The target is a WGR domain-containing protein from Neisseriales, and the sequence used here may be a single domain of it. The binding site is a face of beta strands, rich in aromatic side chains and bordered by loops and charged residues.

Target sequence: MIYMINQKEQRFYWLFLQQDLLGTWCVRKISGGLHNNHRREQWFSYEDKLSAAKALSELEYQHRQHGYTYADIEDADYFNLTPQTIEKVLA

The binder was a nanobody, which started as: QVQLVESGGGLVRTGGSLRLSCAASGSLFKNSLIKWYRQAPGLQREWIATIVSGRLVFYASSVEGRFTGSRENEETVYLYLNNLEPEDTAVYYCEVFNPEESRDYWGQGTQVTVSS

Modelled complex:
């Protein structure tokens, strides 16, 4: 589970690595505003757990490049990992 | 059933202070986004604060510097209201968003009345 915020834009997101009801590996993104109750939930399907983990790592990197920071400082070290090591941490 | 209950409202004079509480059963506040709103009669509900973590709270400009949000523990959050003005008169609500469930929880509200 990844939880990050953008203080300038007043936005948040969570990312989950989980299976859907059919057993498909997904990245589940929940995002929204810190100053309102507007939220969006998205599911992205992948062929296997490793593919989903790599996609989650790429999404985390893209958000960091757009000014997102971790809401809990303790999680920062986990999210500098390569896609291969992310699967290991998330297992 | 999970329940979310605000308390601590009341009647105070201008310049007074109150402490509002938001209490929940279980671990509802764990890994959740917690917000405070208020609604005065005849007006739209106004966002006033968001508690991201025990250290990080965002405020609406109308209350910044006067109100302080905090998380006491996994079952209770507070909103400290200082230097209250008549314009702060409203019903105050807490909202908890649990991302894992993708679900909102709202309390019934607590009335704050600030007299001149």
């Amino acid at each position: 589970m990844i939880y990050m915020i953008n203080q300038k834009e007043q936005r948040f997101y969570w990312l989950f690595l989980q299976q859907d009801l059919l057993g498909t590996w997904c990245v589940r993104k929940i995002s929204g505003g810190l100053h309102n109750n507007h939220r969006r939930e998205q599911w992205f399907s992948y062929e296997d757990k490793l593919s989903a983990a790599k996609a989650l790592s790429e999404l985390e990197y893209q958000h960091r490049q757009h000014g997102y920071t971790y809401a809990d400082i303790e999680d920062a070290d986990y999210f500098n990992l390569t896609p291969q090591t992310i699967e290991k941490v998330l297992a | 059933q999970v329940q979310l209950v605000e308390s601590g409202g009341g009647l105070v004079r201008t310049g007074g202070s109150l402490r509002l509480s938001c209490a929940a059963s279980g671990s509802l506040f764990k890994n959740s986004l917690i917000k405070w709103y208020r609604q005065a009669p005849g007006l739209q509900r106004e966002w006033i604060a968001t508690i991201v973590s025990g250290r990080l709270v965002f405020y609406a400009s109308s209350v910044e510097g006067r109100f302080t949000g905090s998380r006491e523990n996994e079952e209770t959050v507070y909103l400290y209201l200082n230097n209250l003005e008549p314009e702060d008169t409203a019903v105050y609500y807490c909202e908890v968003f649990n991302p894992e469930e993708s679900r909102d929880y709202w309390g019934q509200g607590t009335q704050v009345t600030v007299s001149s």

All structures and outcomes here are model predictions, so experiments might tell a different story. Residues are numbered sequentially along each chain, not by an antibody scheme, and every mutation is in the binder.

Round 1 combined V52I in CDR2 with D104W in CDR3 and ranked worse than the starting design. Ile52 traded contact with the target's Tyr3 for Leu34. Trp104 rested against the target's Arg39, where aspartate had formed a salt bridge. Losing that charge pair may have hurt, though neither mutation was tested alone.

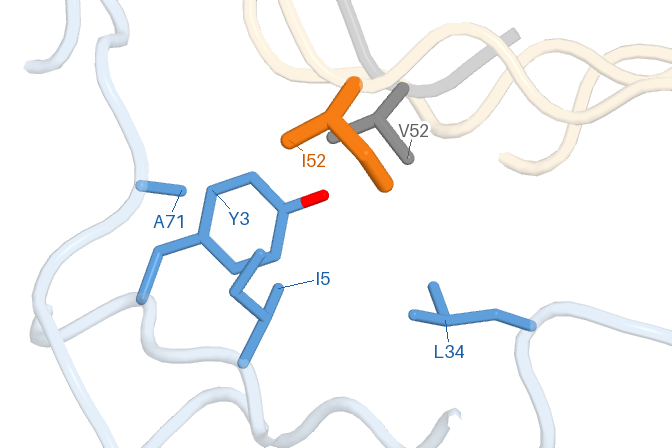
V52I, with the old side chain gray, the new one orange, and target Tyr3, Ile5, Leu34 and Ala71 blue. Dashes in these pictures mark polar contacts in a single prediction; only those that persist from model to model count as bonds in the text.

Round 2 tried L56R in CDR2, which was expected to enhance affinity and became the incumbent. Arginine kept leucine's contact with the target's Ile5 and added a hydrogen bond to the backbone of Tyr70. Its long stem probably stood in for leucine while its polar tip reached the loop.

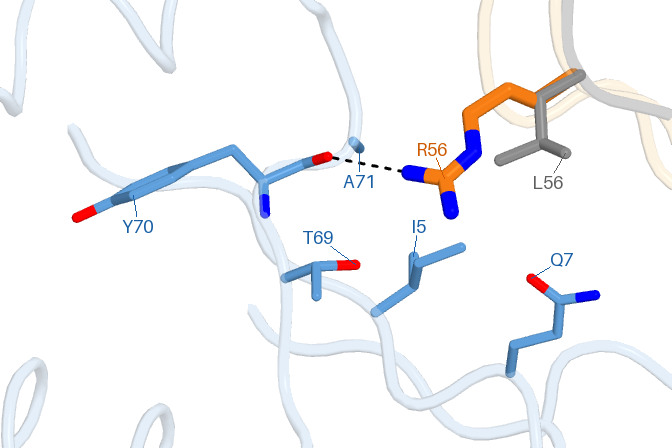
L56R beside target Ile5, Tyr70 and Ala71.

In round 3, S53Y with P99R ranked far worse. Ser53 had hydrogen-bonded to the target's Ala71 backbone, and Pro99 in CDR3 had nestled against its Trp14 and Phe16. The variant could not be placed reliably, so crowding by the larger side chains is only a guess.

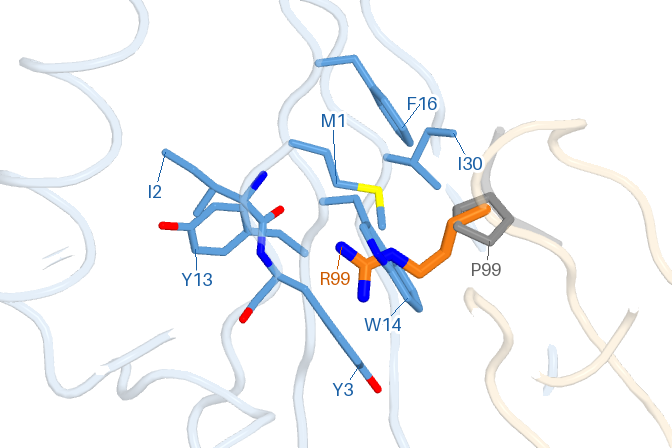
P99R overlaid on the earlier pose, near target Trp14, Phe16 and Ile30.

Round 4 brought S53H and R56Q, both in CDR2, and gave a much poorer predicted binder. His53 reached the target's Asp72 and Glu74, and Gln56 its Gln7, but the bonds to the Ala71 and Tyr70 backbones vanished, along with position 56's contact with Ile5. The new partners apparently made poor replacements.

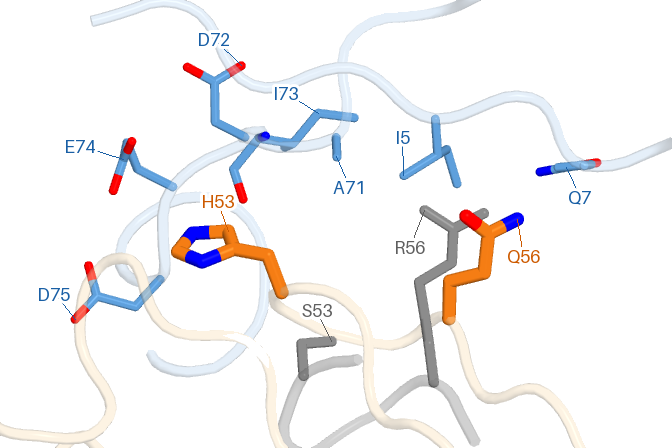
R56Q and S53H with target Ile5, Gln7, Ala71, Asp72 and Glu74.

E95S, in round 5, left the ranking essentially unchanged and was not kept. This CDR3 position gave up its salt bridge to the target's Arg39, while binder Tyr37 gained a hydrogen bond to target Asn37. Either the bridge contributed little or its loss was offset.

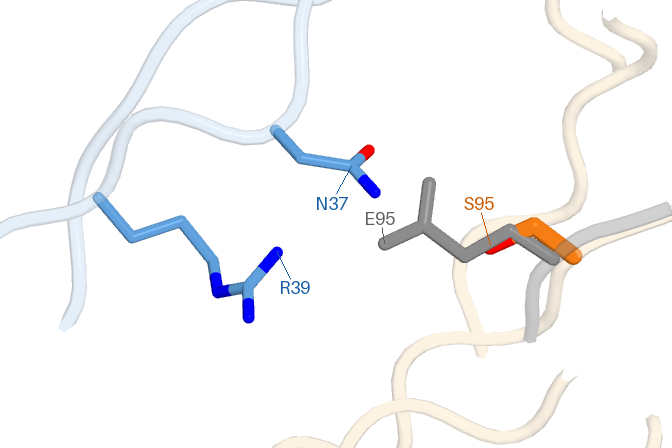
E95S near target Asn37 and Arg39.

Round 6 introduced T50K in CDR2 and was expected to reduce affinity. Lysine reached the target's Gln10 but dropped threonine's hydrogen bond to the Leu34 backbone, and the binder's Trp47 lost its bond there too. A short polar side chain seems to fit this loop better.

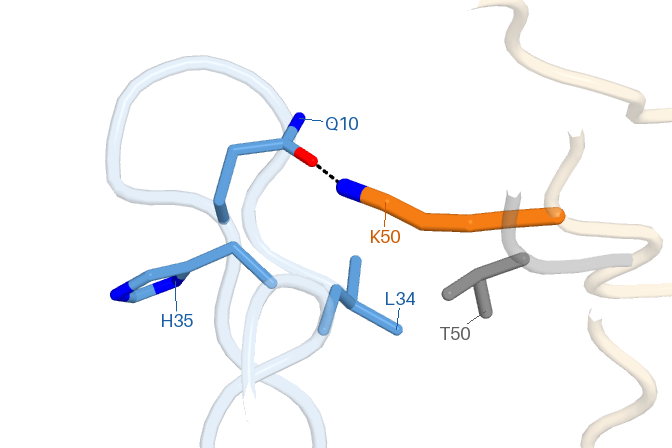
T50K among target Gln10, Leu34 and His35.

Round 7 paired P99L with D104S and was far inferior by the score. Leu99 kept proline's contacts and added the target's Ile30, while Ser104 held Arg39 by a hydrogen bond instead of a salt bridge. The binder's Leu33 and Phe97 also lost aromatic contacts, so both packing and charge may have suffered.

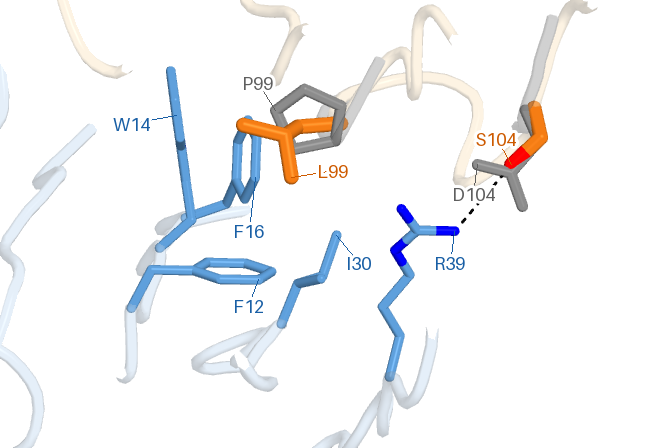
P99L and D104S with target Trp14, Phe16, Ile30 and Arg39.

Round 8 joined the reversion R56L to P99F and ranked far worse. No dependable model of the complex emerged. The pair undid the earlier gain at position 56 and put a large ring where compact proline had met the target's Trp14 and Phe16, and either could have contributed.

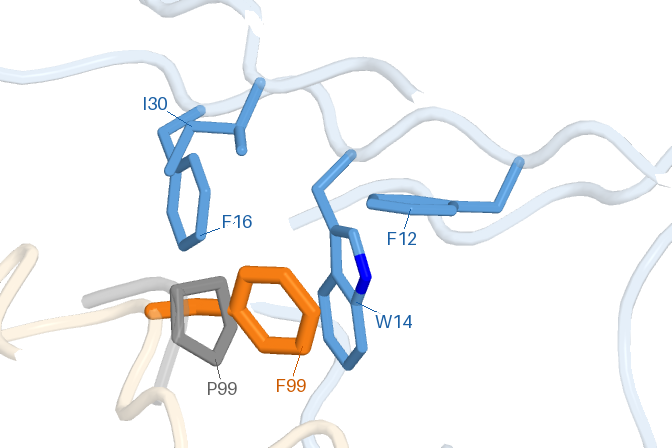
P99F near target Phe12, Trp14, Phe16 and Ile30.

In round 9, L33V and R55L made a much poorer predicted binder. In CDR1, the shorter Val33 kept the target's Phe12 but exchanged Trp14 for Tyr3. Position 55 had no lasting contact before or after. That casts suspicion on valine without isolating it.

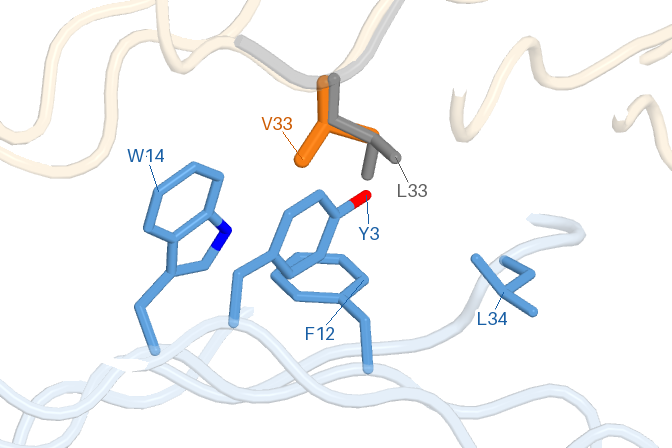
L33V beside target Tyr3, Phe12 and Trp14.

V52W, in round 10, was inferior by the score. Tryptophan reached the target's Tyr70, but the backbone hydrogen bond from position 52 to Tyr3 disappeared, and binder Arg56 came away from target Ile5. The ring may have been too bulky for this corner.

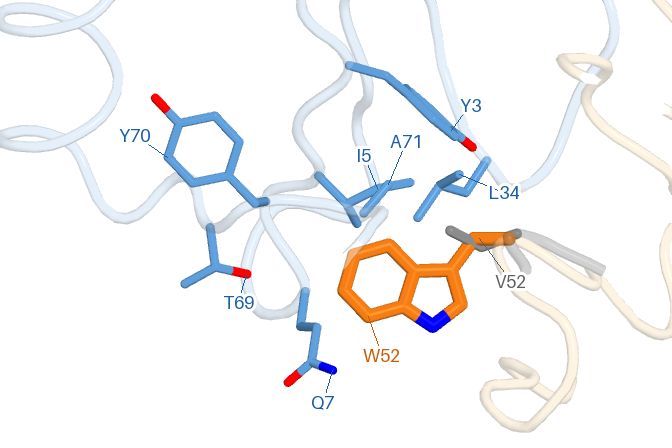
V52W with target Tyr3, Ile5, Tyr70 and Ala71.

Round 11 tested L33A with F97W, a pair expected to reduce affinity sharply. Leu33 and Phe97 had both leaned on the target's Phe12 and Trp14. Enlarging one apparently did not make up for shrinking the other, although the predicted arrangement was too uncertain to show why.

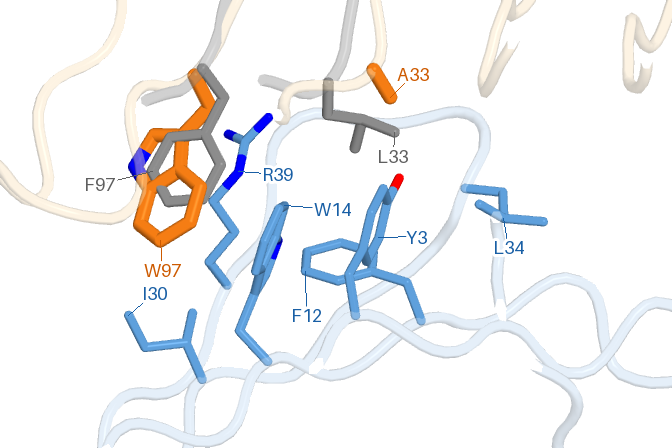
F97W and L33A around target Phe12, Trp14, Ile30 and Arg39.

Round 12 made the single mutation F97Y and ranked worse. Tyrosine still touched the target's Ile30 and Arg39 but lost Phe12 and Trp14. Its added hydroxyl was probably awkward in this largely nonpolar patch, where burying it would mean giving up bonds to water.

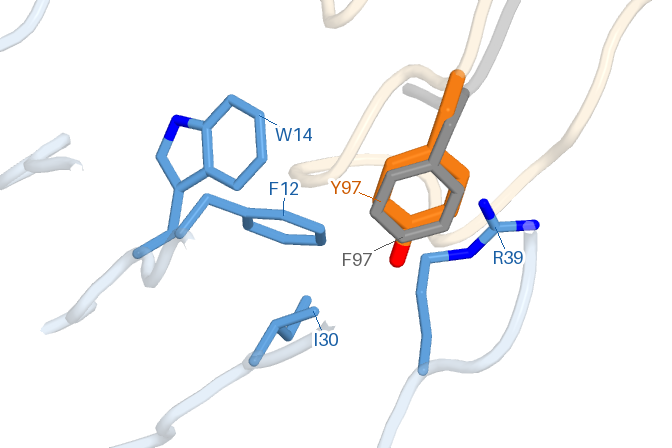
F97Y among target Phe12, Trp14, Ile30 and Arg39.

S32N in CDR1, the mutation in round 13, was far inferior by the score. Serine only grazed the target's Trp14, and asparagine brushed Trp14 and Tyr3, which hardly explains the drop. The effect may have been indirect, since the binder's Val52 and Glu100 lost backbone hydrogen bonds and its Phe97 left target Phe12.

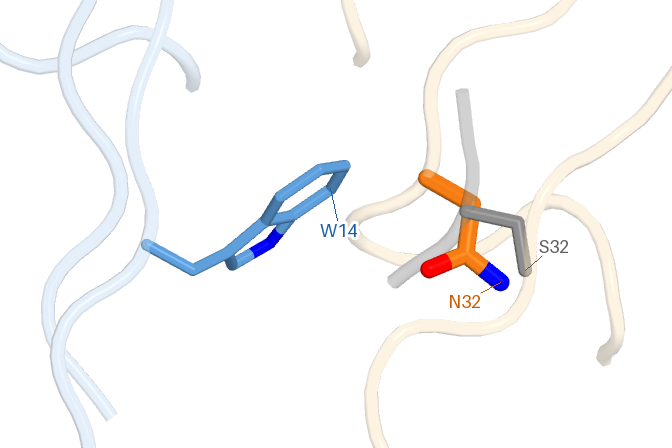
S32N next to target Trp14.

Round 14 combined K35Y in CDR1 with E100W in CDR3, giving a better predicted binder and a new incumbent. Lys35 had placed a positive charge near the target's Arg39. Tyrosine lay against that arginine instead and kept the hydrogen bond to the Gly33 backbone. Trp100 retained the target's Phe16 and Arg28 and extended to Gln18. Relief of repulsion and broader packing are both plausible causes.

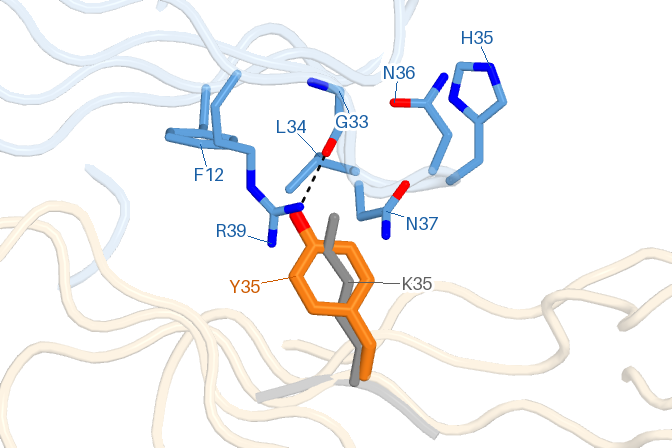
K35Y with target Gly33, Leu34, Asn36 and Arg39.

In round 15, V52T ranked far worse than that incumbent. Threonine stayed on the target's Ile5 but lost Leu34 and the backbone bond to Tyr3, while the binder's neighboring Ser53 lost its bond to target Ala71. Since threonine and valine are similar in shape, polarity was the likely problem.

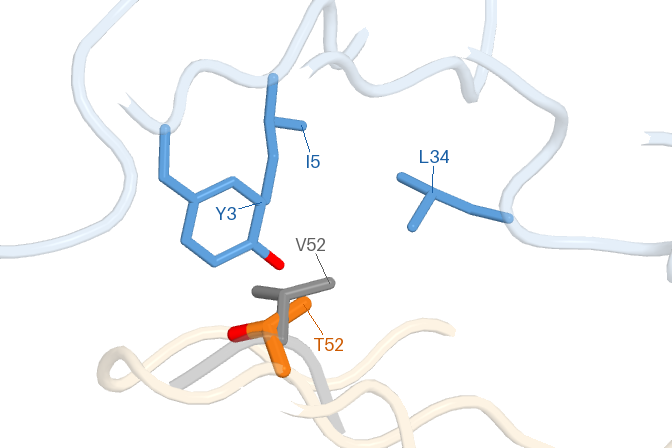
V52T beside target Tyr3, Ile5 and Leu34.

Round 16 paired F58N with E95S and was superior by the score, so both were carried forward. In CDR2, Phe58 had touched the target's Ile5, Gln7 and Leu34, whereas asparagine made a hydrogen bond to Gln7. Ser95 again gave up the bridge to target Arg39. The earlier neutral result for E95S points toward Asn58 and its amide pairing, but the incumbent had changed since then, leaving the credit uncertain.

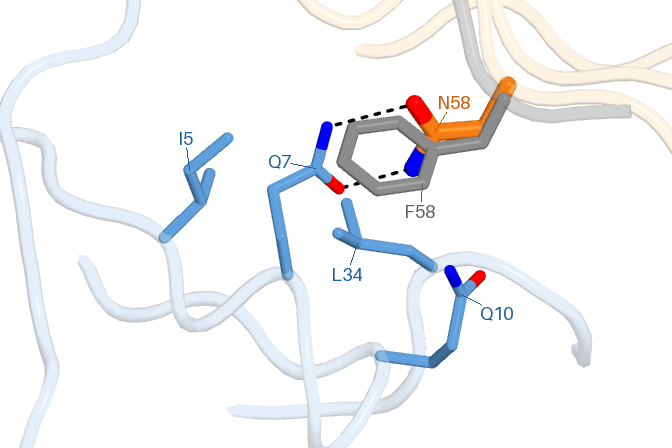
F58N near target Ile5, Gln7 and Leu34.

Y35R and S53T, in round 17, were expected to reduce affinity greatly. Thr53 touched the target's Ala71 just as serine had. Arg35 bonded to the backbone of the target's Gly33, Leu34 and Asn36 but lost tyrosine's contacts with Arg39. Returning a positive charge to that neighborhood may have outweighed the added bonds.

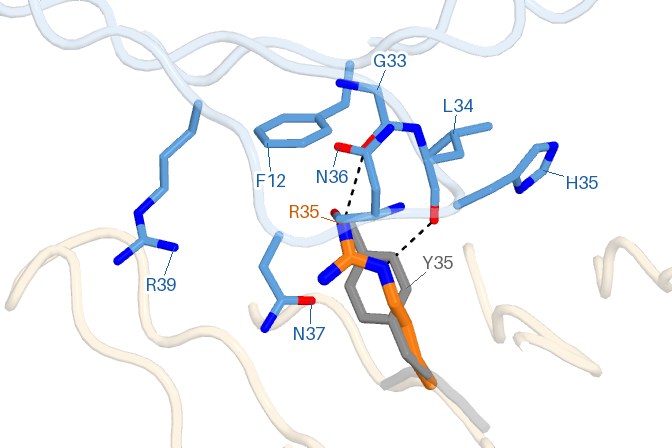
Y35R with target Gly33, Leu34, Asn36 and Arg39.

Round 18 tried T50V with S102K and produced a much poorer predicted binder. There was no trustworthy placement to inspect. On chemical grounds, valine lacks the hydroxyl that could bond to the target's Leu34 backbone, and lysine may be too long to replace serine beside its Glu41, despite the complementary charge.

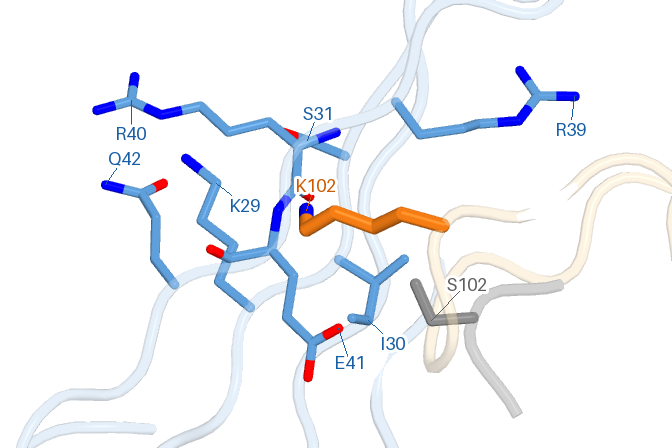
S102K overlaid on the earlier pose, near target Arg39, Arg40 and Glu41.

In round 19, R55H with W100Y ranked far worse. Arg55 had by then formed a salt bridge with the target's Asp72, which histidine did not maintain. Tyr100 kept the target's Phe16 and Arg28 but swapped Gln18 for Met1. Either loss could have mattered.

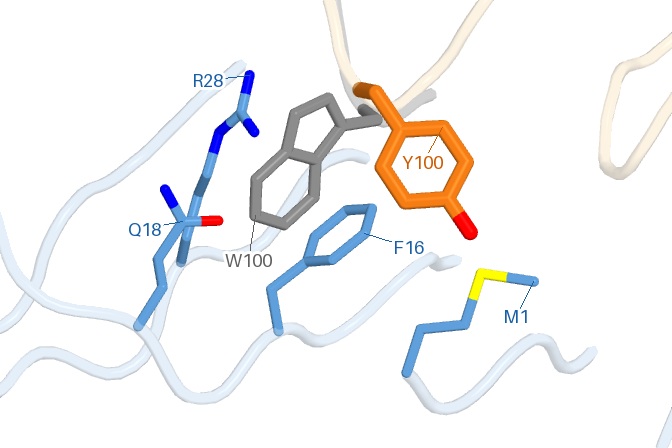
W100Y among target Met1, Phe16, Gln18 and Arg28.

The best design was the incumbent from round 16, carrying K35Y, L56R, F58N, E95S and E100W. It ranked far better than the start, and its interface was predicted with confidence.

Final sequence: QVQLVESGGGLVRTGGSLRLSCAASGSLFKNSLIYWYRQAPGLQREWIATIVSGRRVNYASSVEGRFTGSRENEETVYLYLNNLEPEDTAVYYCSVFNPWESRDYWGQGTQVTVSS

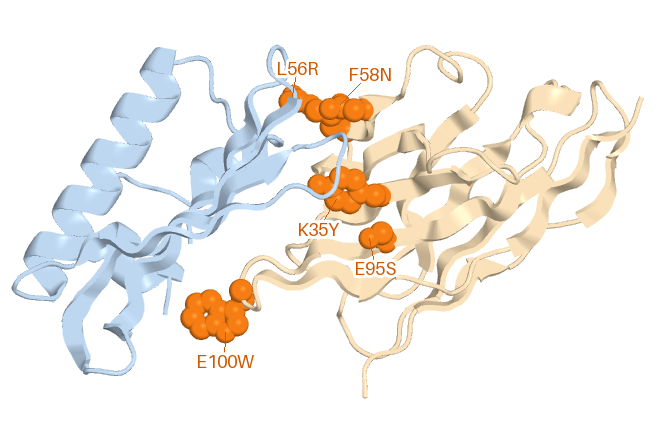
The final complex, with the target pale blue, the binder pale orange and the mutated side chains as orange spheres.

Against this target, the predictions favor a closely fitted nonpolar center, with the binder's Leu33, Phe97 and Pro99 covering the target's Phe12, Trp14, Phe16 and Ile30. Beside it, they favor tryptophan at position 100, reaching target Gln18, and a small hydrophobic valine at 52, against target Ile5. The target's Arg39 was best served by the binder's neutral, aromatic Tyr35 and acidic Asp104, while another acid at 95 appeared dispensable.

Around the rim, the predictions favor polar side chains of suitable reach: the binder's Thr50 for the target's Leu34 backbone, Asn58 for Gln7, Ser102 for Glu41 and Arg55 for Asp72, with Arg56 lying along Ile5. They disfavor positive charge at binder positions 35 and 50, added bulk or polarity at 52 and 97, a shorter side chain at 33, and larger ones at 32, 53 and 99. The evidence is firmest at 32, 50, 52, 56, 95 and 97, where mutations were tested alone.